The target is the bacterial thiamine biosynthesis protein ThiS: MSVVLILRKQEFKIEGTITVKEALKRLNLSPESHLVVRNGELLNENDVLRDGDVVKIVPSISGGGR

The starting antibody Fv, with heavy (HC) and light (LC) chains each numbered sequentially, is: VH: EVQLVQSGAEVKKPGSSVKVSCKASGGFFRLALISWVRQAPGQGLEWMGVIIVFLDTANYAQKFQGRVTITADESTSTAYMELSSLRSEDTAVYYCARSDLAAPSVDVLAYWGQGTLVTVSS VL: NFMLTQPHSVSESPGKTVTISCTRSSGSIDLAYVQWYQQRPGSAPTTVIYDDTNRPSGVPDRFSGSIDSSSNSASLTISGLKTEDEADYYCQSDAYSEIATVFGGGTKLTVL

Here is the predicted structure of the unmutated complex.
């Protein structure tokens, strides 16, 4: 059993128990430029992902426009 | 259910600015991504930028960087696009379009406003 | 920083089939989703295909989308053409690692 993270057409599997921050780091994705959604709910970087979770990664930008 | 209603048509002089509003109803506005897309007469669709409402953070097309500002006001469920230093070639219909972070597809522009005609003439 | 190229116009008779292409200039089309929009004169665009192949509720199954990895392109296919299908059609896709959208130039479909 694993955590499934989906970024557009890419699917990643990692072992829980793991924070959102550490999960993104393992995928070489910056927590400052990516959002994670679970069951329609935005997660913060300290939320924990557990085996069986399926989450969506949404790319964003830091510092954006004006 | 989800609906986007834009402010009315505007006539502007070159060198001025325009600010178009897009009021959202339905869904949770905090989870919205609001894009702005324009269409000059007889021309195609041109993406200008997007705001991610939860982050209050915008990303702009390179062509408009420095001239466009996209903002959102959660208290009124309204997004805004301001385009400065207007030129005649900025005459277009300006659309807002919505995606949602909670939706199965975040990349599709699923809902569109009715469009706002901005005419730039001397 | 990529472009999506569509034919400027296509035409075909009622009952026939057309295919509208959308070619990505750089990067692999396989790494981002392609959407297709229909726009009738005087109206906002509406979605006919999202995420490469999916039809929204209410879109007839004679509309289909496909990806050709070898030509780095997407296609919208409309079979059993009806006069009401006469419209402008746009493909759309995004950069891989951010929300940065590009539209194709648009294709005018005429049903003769």
């Amino acid at each position: 059993m694993s955590v499934v993270l989906i970024l557009r057409k890419q699917e990643f599997k990692i072992e829980g128990t793991i924070t959102v921050k550490e999960a993104l780091k393992r995928l070489n994705l910056s927590p400052e430029s990516h959002l994670v959604v679970r069951n329609g709910e935005l997660l913060n970087e300290n939320d924990v992902l557990r085996d069986g979770d399926v989450v969506k990664i949404v790319p964003s930008i830091s510092g954006g426009g004006r | 259910e989800v609906q986007l209603v834009q402010s009315g048509a505007e006539v502007k002089k070159p060198g001025s600015s325009v600010k178009v509003s897009c009021k959202a109803s339905g869904g949770f506005f905090r989870l919205a991504l609001i894009s702005w897309v324009r269409q000059a007469p007889g021309q195609g669709l041109e993406w200008m930028g997007v705001i991610i409402v939860f982050l209050d953070t915008a990303n702009y097309a390179q062509k408009f960087q420095g001239r466009v500002t996209i903002t959102a006001d959660e208290s009124t469920s309204t997004a805004y696009m301001e385009l400065s230093s207007l030129r005649s070639e900025d005459t277009a219909v300006y659309y807002c379009a919505r995606s949602d972070l909670a939706a199965p597809s975040v990349d599709v522009l699923a809902y569109w406003g009715q469009g706002t005609l901005v005419t730039v003439s001397s | 920083n990529f472009m999506l190229t569509q034919p400027h116009s296509v035409s075909e008779s009622p009952g026939k089939t057309v295919t509208i292409s959308c070619t990505r200039s750089s990067g692999s089309i396989d790494l981002a989703y392609v959407q297709w929009y229909q726009q009738r004169p005087g109206s906002a665009p509406t979605t006919v295909i999202y995420d490469d192949t999916n039809r929204p509720s209410g879109v007839p199954d004679r509309f289909s989308g496909s990806i050709d990895s070898s030509s780095n392109s997407a296609s919208l296919t409309i079979s059993g053409l009806k006069t009401e299908d006469e419209a402008d059609y746009y493909c759309q896709s995004d950069a891989y690692s951010e929300i940065a959208t590009v539209f194709g130039g648009g294709t005018k479909l005429t049903v003769l």

All structures and binding outcomes here are computed rather than measured, with designs ranked by how a model scores their interface.

## Mutant 1

HC L101W replaces a CDR-H3 leucine lying against target Leu35 and Val58. LC Y33D replaces a CDR-L1 tyrosine that touches target Arg8 and Lys9 and hydrogen-bonds to the Arg8 backbone. The pair is predicted to weaken binding greatly, so the start remains the parent sequence. No reliable complex emerges to show which replacement is responsible.

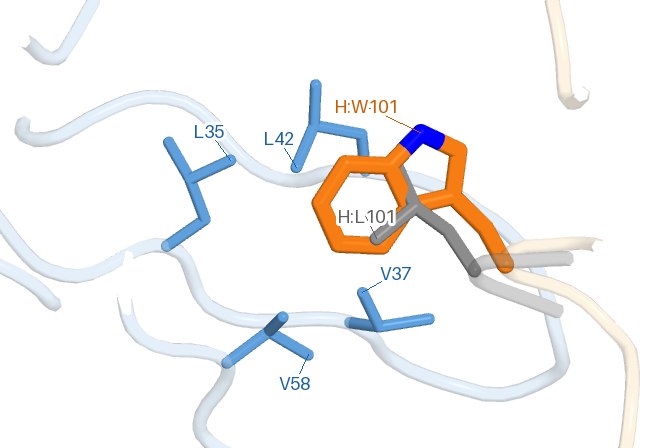
HC L101W near target Leu35, Val37, Leu42 and Val58, with the old side chain gray, the new one orange and target residues blue. Only one of the repeated predictions is pictured each time, with dashes for its possible hydrogen bonds; the text follows the consensus of the predictions, so the two can differ.

## Mutant 2

LC L31M changes a leucine that only grazes target Arg8, Lys9 and Gln10, while LC Y33H changes the tyrosine on Arg8 and Lys9. Predicted binding is about the same, and neither is kept. Met31 reaches target Gln10, and His33 retains the packing without the hydrogen bond, suggesting that this bond is dispensable.

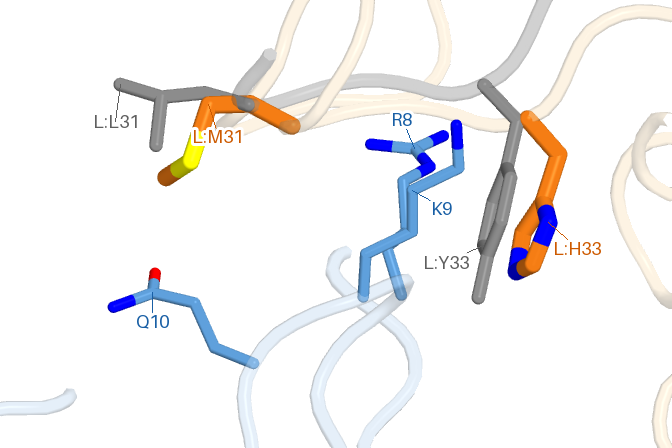
LC Y33H and L31M beside target Arg8, Lys9 and Gln10.

## Mutant 3

HC L101W, at the contact with target Leu35 and Val58, now accompanies HC P104W, at a proline that skims target Lys56. The mutant is inferior by the score and is dropped. Trp101 adds target Val37 and Leu42, and the Trp104 backbone bonds to Lys56, but LC Ile29 and Ala95 lose their hydrogen bonds to target Lys9 and Arg8. Added bulk in CDR-H3 may displace the light chain's grip.

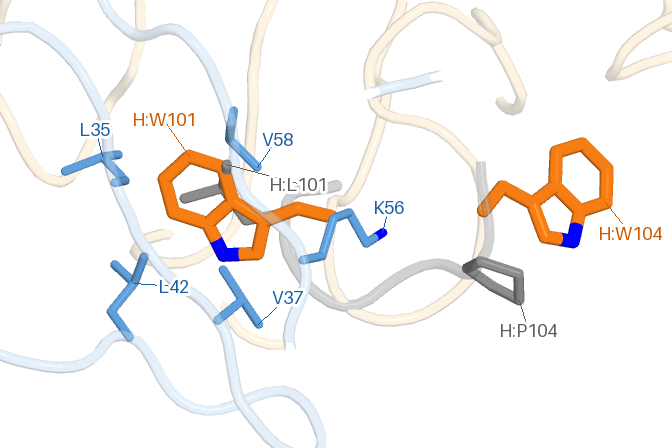
HC L101W and P104W with target Leu35, Val37, Leu42, Lys56 and Val58.

## Mutant 4

LC A100I enlarges a CDR-L3 alanine that has no consistent target contact. This is predicted to strengthen binding, and the mutant becomes the parent sequence. Ile100 meets target Ser62, and LC Ile99 picks up target Ile61 as HC Thr57 lets go of it. The larger side chain probably spans a gap that alanine leaves open.

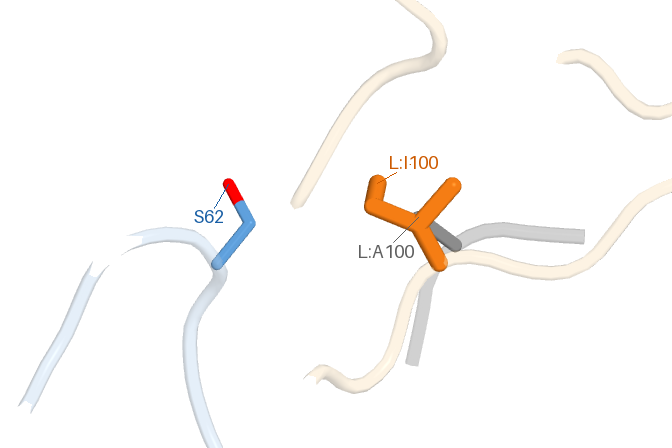
LC A100I next to target Ser62.

## Mutant 5

HC L55F and N59V alter CDR-H2, where Leu55 rests on target Leu35, and Asn59 touches target Ile61 and hydrogen-bonds to the backbone of Ser60 and Ser62. By the score the result is inferior, so the parent sequence stands. Phe55 adds target Ser60, but Val59 keeps only the Ile61 contact, and the recent CDR-L3 packing gains disappear. Valine's inability to replace the amide's hydrogen bonds is a plausible cause, though the larger ring may contribute.

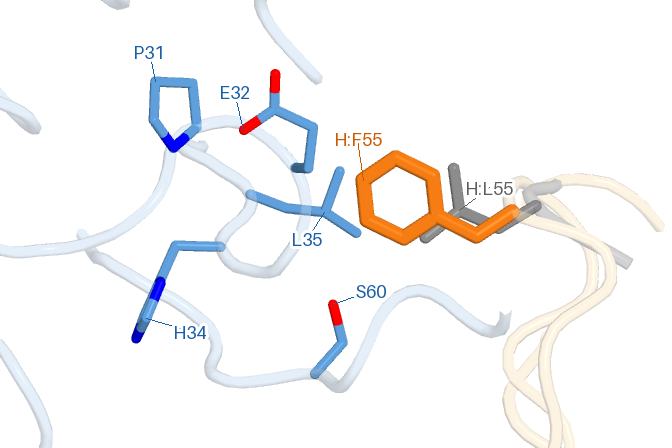
HC L55F among target Pro31, Glu32, His34, Leu35 and Ser60.

## Mutant 6

HC L101I reshapes the leucine touching target Leu35, Leu42 and Val58, and LC E98R reverses the charge of a residue whose backbone bonds to target Arg8. Predicted binding weakens sharply, and both are discarded. The model cannot place the complex with confidence. Repulsion between the arginines could be responsible, as could isoleucine's different branching.

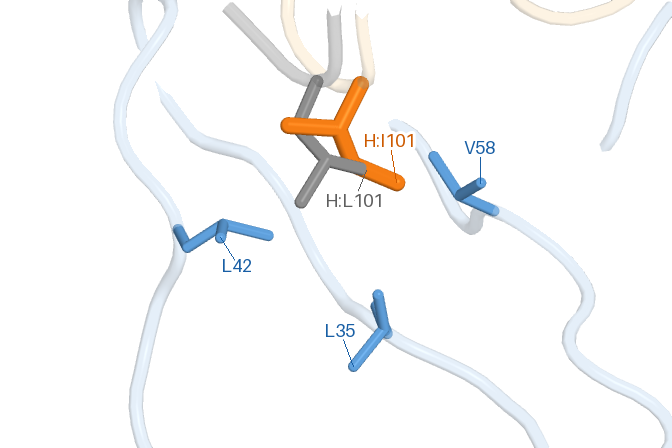
HC L101I against target Leu35, Leu42 and Val58.

## Mutant 7

HC P104D replaces a proline whose backbone now bonds to target Lys56, and LC D30R an aspartate that brushes target Lys9. The score is essentially unmoved, and the parent sequence stays. Asp104 keeps the bond, while the Arg30 backbone gains one to target Lys9 and LC Tyr33 regains its bond to Arg8. Main-chain contacts may explain why these positions tolerate new charges.

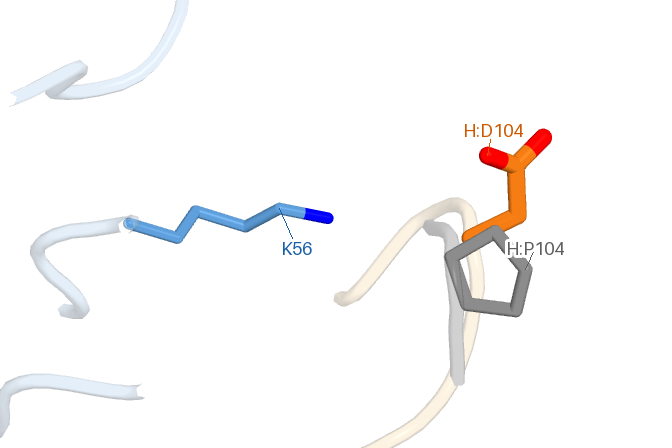
HC P104D beside target Lys56.

## Mutant 8

LC L31I alters the leucine at the fringe of target Arg8, Lys9 and Gln10, while LC D52N neutralizes the CDR-L2 aspartate salt-bridged to Lys9. This mutant is far inferior by the score and is set aside. There is no dependable structure, but losing the charge that pairs with Lys9 is the likelier cause.

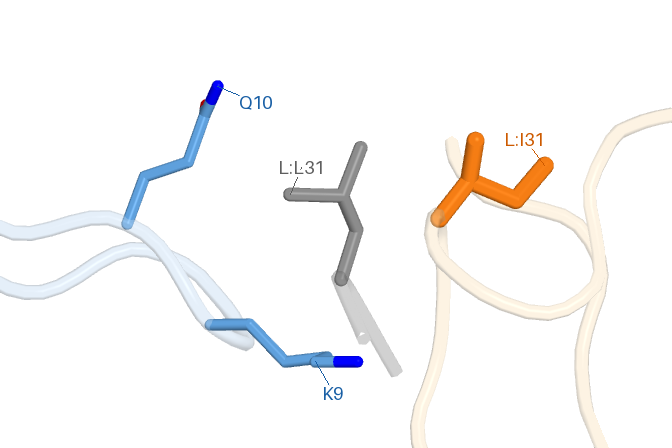
LC L31I near target Lys9 and Gln10.

## Mutant 9

LC A32Y enlarges an alanine whose backbone bonds to target Lys9, and LC Y33K replaces the ring lying on Arg8 and Lys9. Together they are predicted to weaken binding severely, and neither is retained. The binding geometry is uncertain. Lysine may be repelled by the two basic target residues, and tyrosine may crowd the loop.

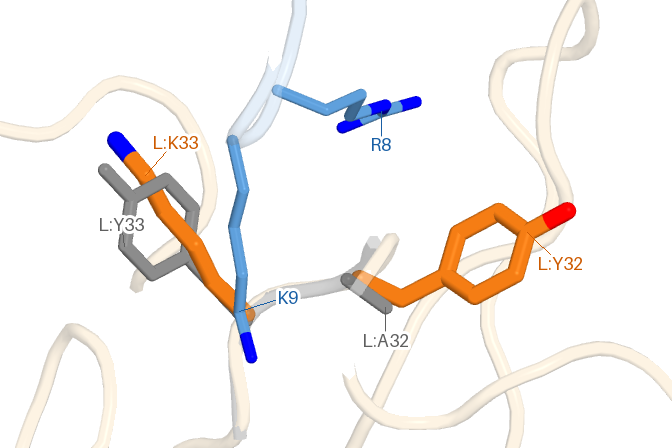
LC Y33K and A32Y with target Arg8 and Lys9.

## Mutant 10

LC Y33F removes the hydroxyl from the ring on target Arg8 and Lys9, and LC Y96A trims a residue whose backbone bonds to Arg8. The mutant is superior by the score and becomes the parent sequence. Both positions keep their contacts, and LC Leu31 settles against target Gln10. Apparently neither the hydroxyl at 33 nor the ring at 96 is needed, although the gain cannot be assigned to either replacement.

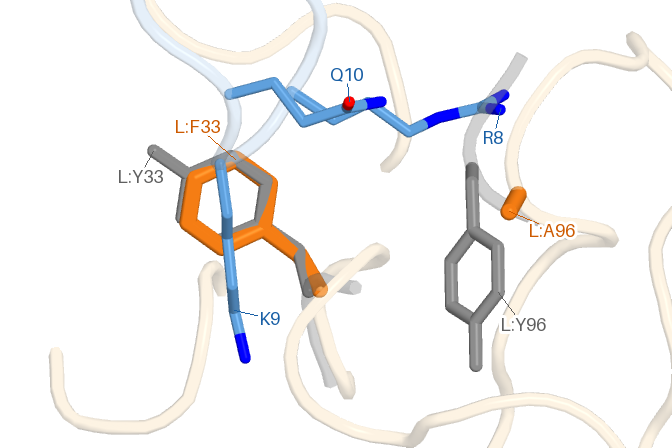
LC Y96A and Y33F around target Arg8, Lys9 and Gln10.

## Mutant 11

LC I29V and I99V shorten two isoleucines, the first bonded through its backbone to target Lys9, the second now touching target Ser60. Predicted binding holds level, so the parent sequence is unchanged. Val29 keeps the bond and Val99 shifts to target Ile61, suggesting that the lost carbons contribute little.

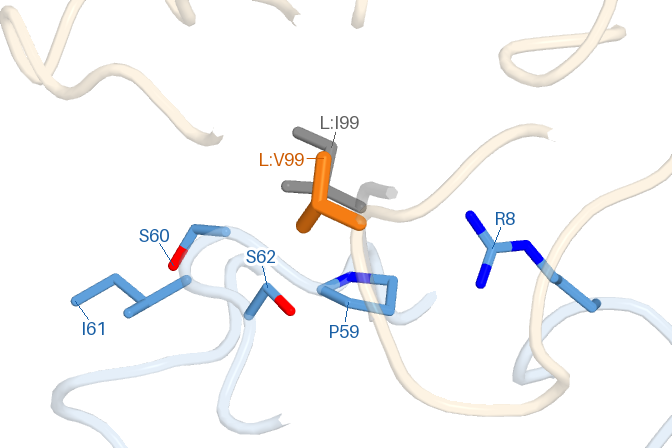
LC I99V near target Arg8 and Pro59 through Ser62.

## Mutant 12

HC L31F changes a CDR-H1 leucine that scarcely reaches target Gly40, and LC D52Y removes the aspartate paired with target Lys9. A large weakening of binding is predicted, and the mutant is rejected. No trustworthy pose results. As in mutant 8, suspicion falls on the lost salt bridge, though neither mutant isolates it.

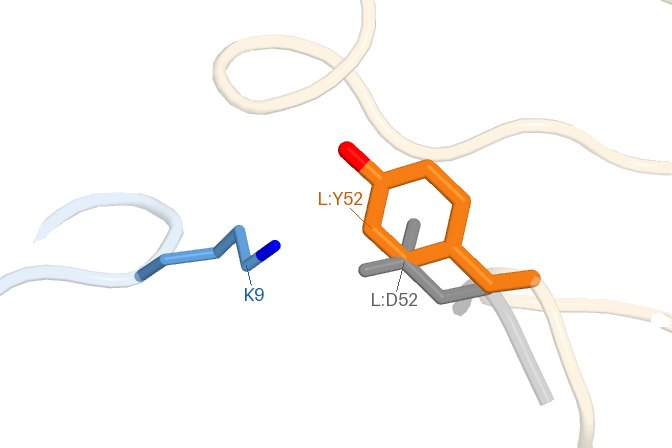
LC D52Y beside target Lys9.

## Mutant 13

HC F54V shrinks the side chain on target Leu42, and LC F33E puts an acid in place of the ring on target Arg8 and Lys9. The pair is predicted to strengthen binding and enters the parent sequence. Val54 still touches Leu42, Glu33 lies against Arg8, and LC Asp51 gains a salt bridge to Lys9. CDR-H3 loses some contact with target Lys56 and Arg8, although the HC Leu101 backbone now bonds to Lys56.

Extra negative charge plausibly suits this basic loop, but Val54 may share the credit. Aspartate at LC 33 fares differently in mutant 1, perhaps because it is shorter or because it comes with HC L101W.

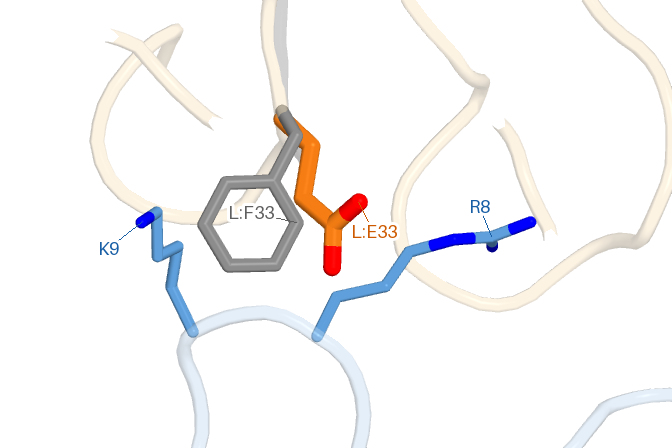
LC F33E with target Arg8 and Lys9.

## Mutant 14

HC L55V shortens the leucine on target Leu35, and LC I99P replaces an isoleucine now resting on target Pro59. By the score this mutant is superior, and it becomes the parent sequence. Val55 keeps Leu35, while Pro99 lies along target Pro59, Ser60, Ile61 and Ser62; the HC Leu101 bond to Lys56 is lost. Proline may hold CDR-L3 in a complementary shape, though its effect is not separated from that of Val55.

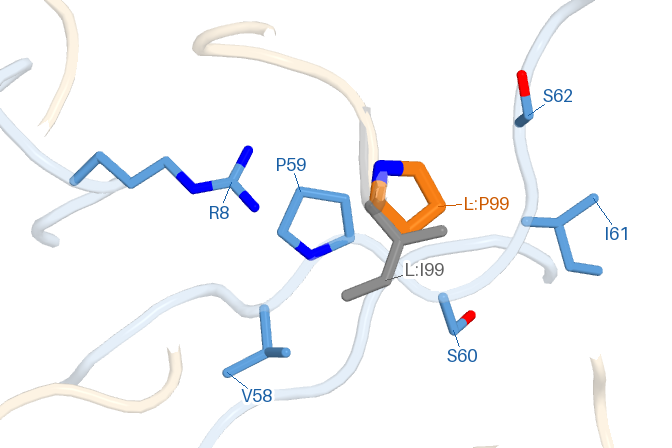
LC I99P alongside target Arg8 and Val58 through Ser62.

## Mutant 15

HC A103F enlarges an alanine whose backbone bonds to target Lys56, and LC D94N neutralizes an aspartate salt-bridged to target Arg8. The mutant is comparable by the score and is not adopted. Phe103 keeps its bond, and Asn94 touches Arg8 without the salt bridge. New contacts, including a backbone bond from LC Ala95 to Arg8, may compensate.

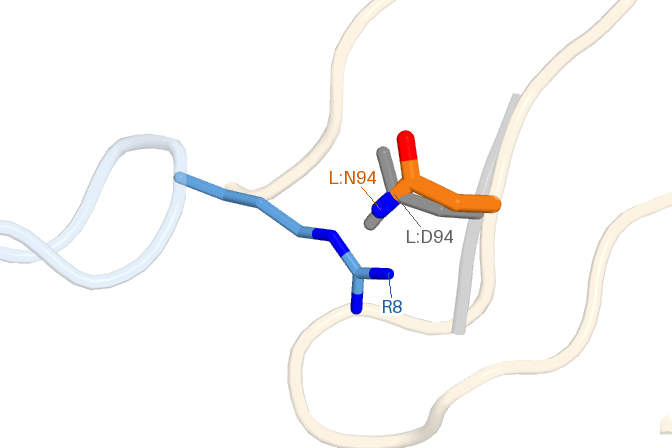
LC D94N next to target Arg8.

## Mutant 16

LC P99Y alone replaces the proline lining target Pro59 through Ser62. It is predicted to weaken binding greatly, so proline stays. Tyr99 makes only glancing contact with target Arg8 and Pro59, and HC Asn59 loses its bond to the Ser60 backbone. Since isoleucine and valine are also accommodated here, the site probably needs a compact aliphatic residue.

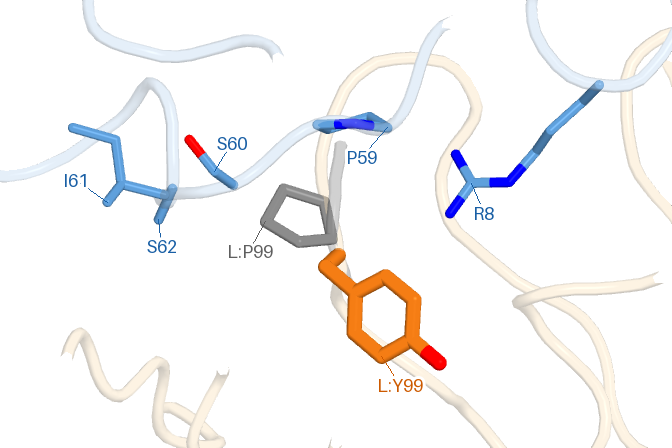
LC P99Y near target Arg8 and Pro59 through Ser62.

## Mutant 17

HC A102N changes the alanine on target Gly40, and LC L31H the leucine on target Gln10. Little change in binding is predicted, and neither is kept. Both contacts persist, and His31 adds a main-chain bond with target Lys9. Arg8 gains a bond from LC Ala95 but loses interactions with LC Glu33, Asp94 and Ala96, so gains and losses may cancel.

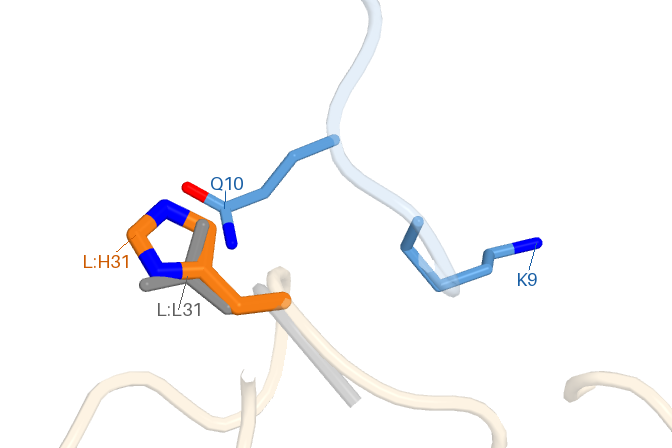
LC L31H beside target Lys9 and Gln10.

## What the predictions favor

The best design overall is mutant 14: VH: EVQLVQSGAEVKKPGSSVKVSCKASGGFFRLALISWVRQAPGQGLEWMGVIIVVVDTANYAQKFQGRVTITADESTSTAYMELSSLRSEDTAVYYCARSDLAAPSVDVLAYWGQGTLVTVSS VL: NFMLTQPHSVSESPGKTVTISCTRSSGSIDLAEVQWYQQRPGSAPTTVIYDDTNRPSGVPDRFSGSIDSSSNSASLTISGLKTEDEADYYCQSDAASEPITVFGGGTKLTVL

It carries HC F54V and L55V with LC Y33E, Y96A, I99P and A100I. It is far superior to the start by the score, and its interface is modelled with confidence.

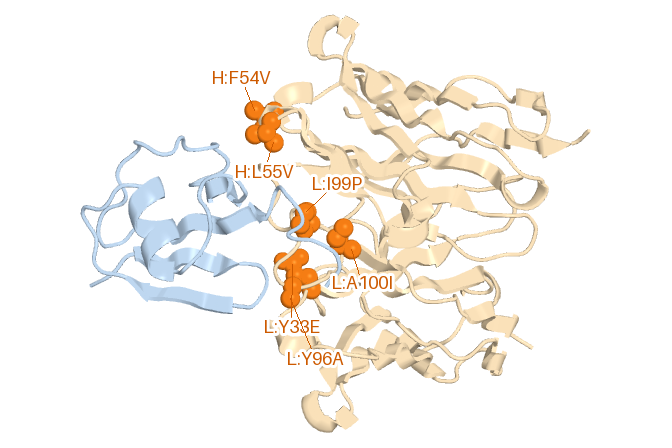
The final complex, with ThiS pale blue, the binder pale orange and side chains that differ from the start as orange spheres.

The predictions favor an acidic surface around target Arg8 and Lys9. LC Asp51 and Asp52 pair with Lys9, while LC Asp94 and HC Asp107 pair with Arg8, with LC Glu33 alongside. Asp52 appears harder to spare than Asp94. Mutants that remove Asp52 or put a positive charge at LC 33 or 98 all fare very poorly, although each carries a second replacement.

Against target Leu35, Leu42 and Val58, the model favors modest aliphatic side chains: valines at HC 54, 55 and 106, and leucine at HC 101, where every mutant with a substitute ranks lower. Along target Pro59 through Ser62, it favors proline at LC 99, isoleucine at LC 100 and the hydrogen-bonding amide of HC Asn59. HC 103, HC 104 and LC 96 bond through their backbones and allow more variety. Large aromatics at HC 55, HC 101 and especially LC 99 are disfavored, since even where they add local contacts, the modelled interface loses others elsewhere.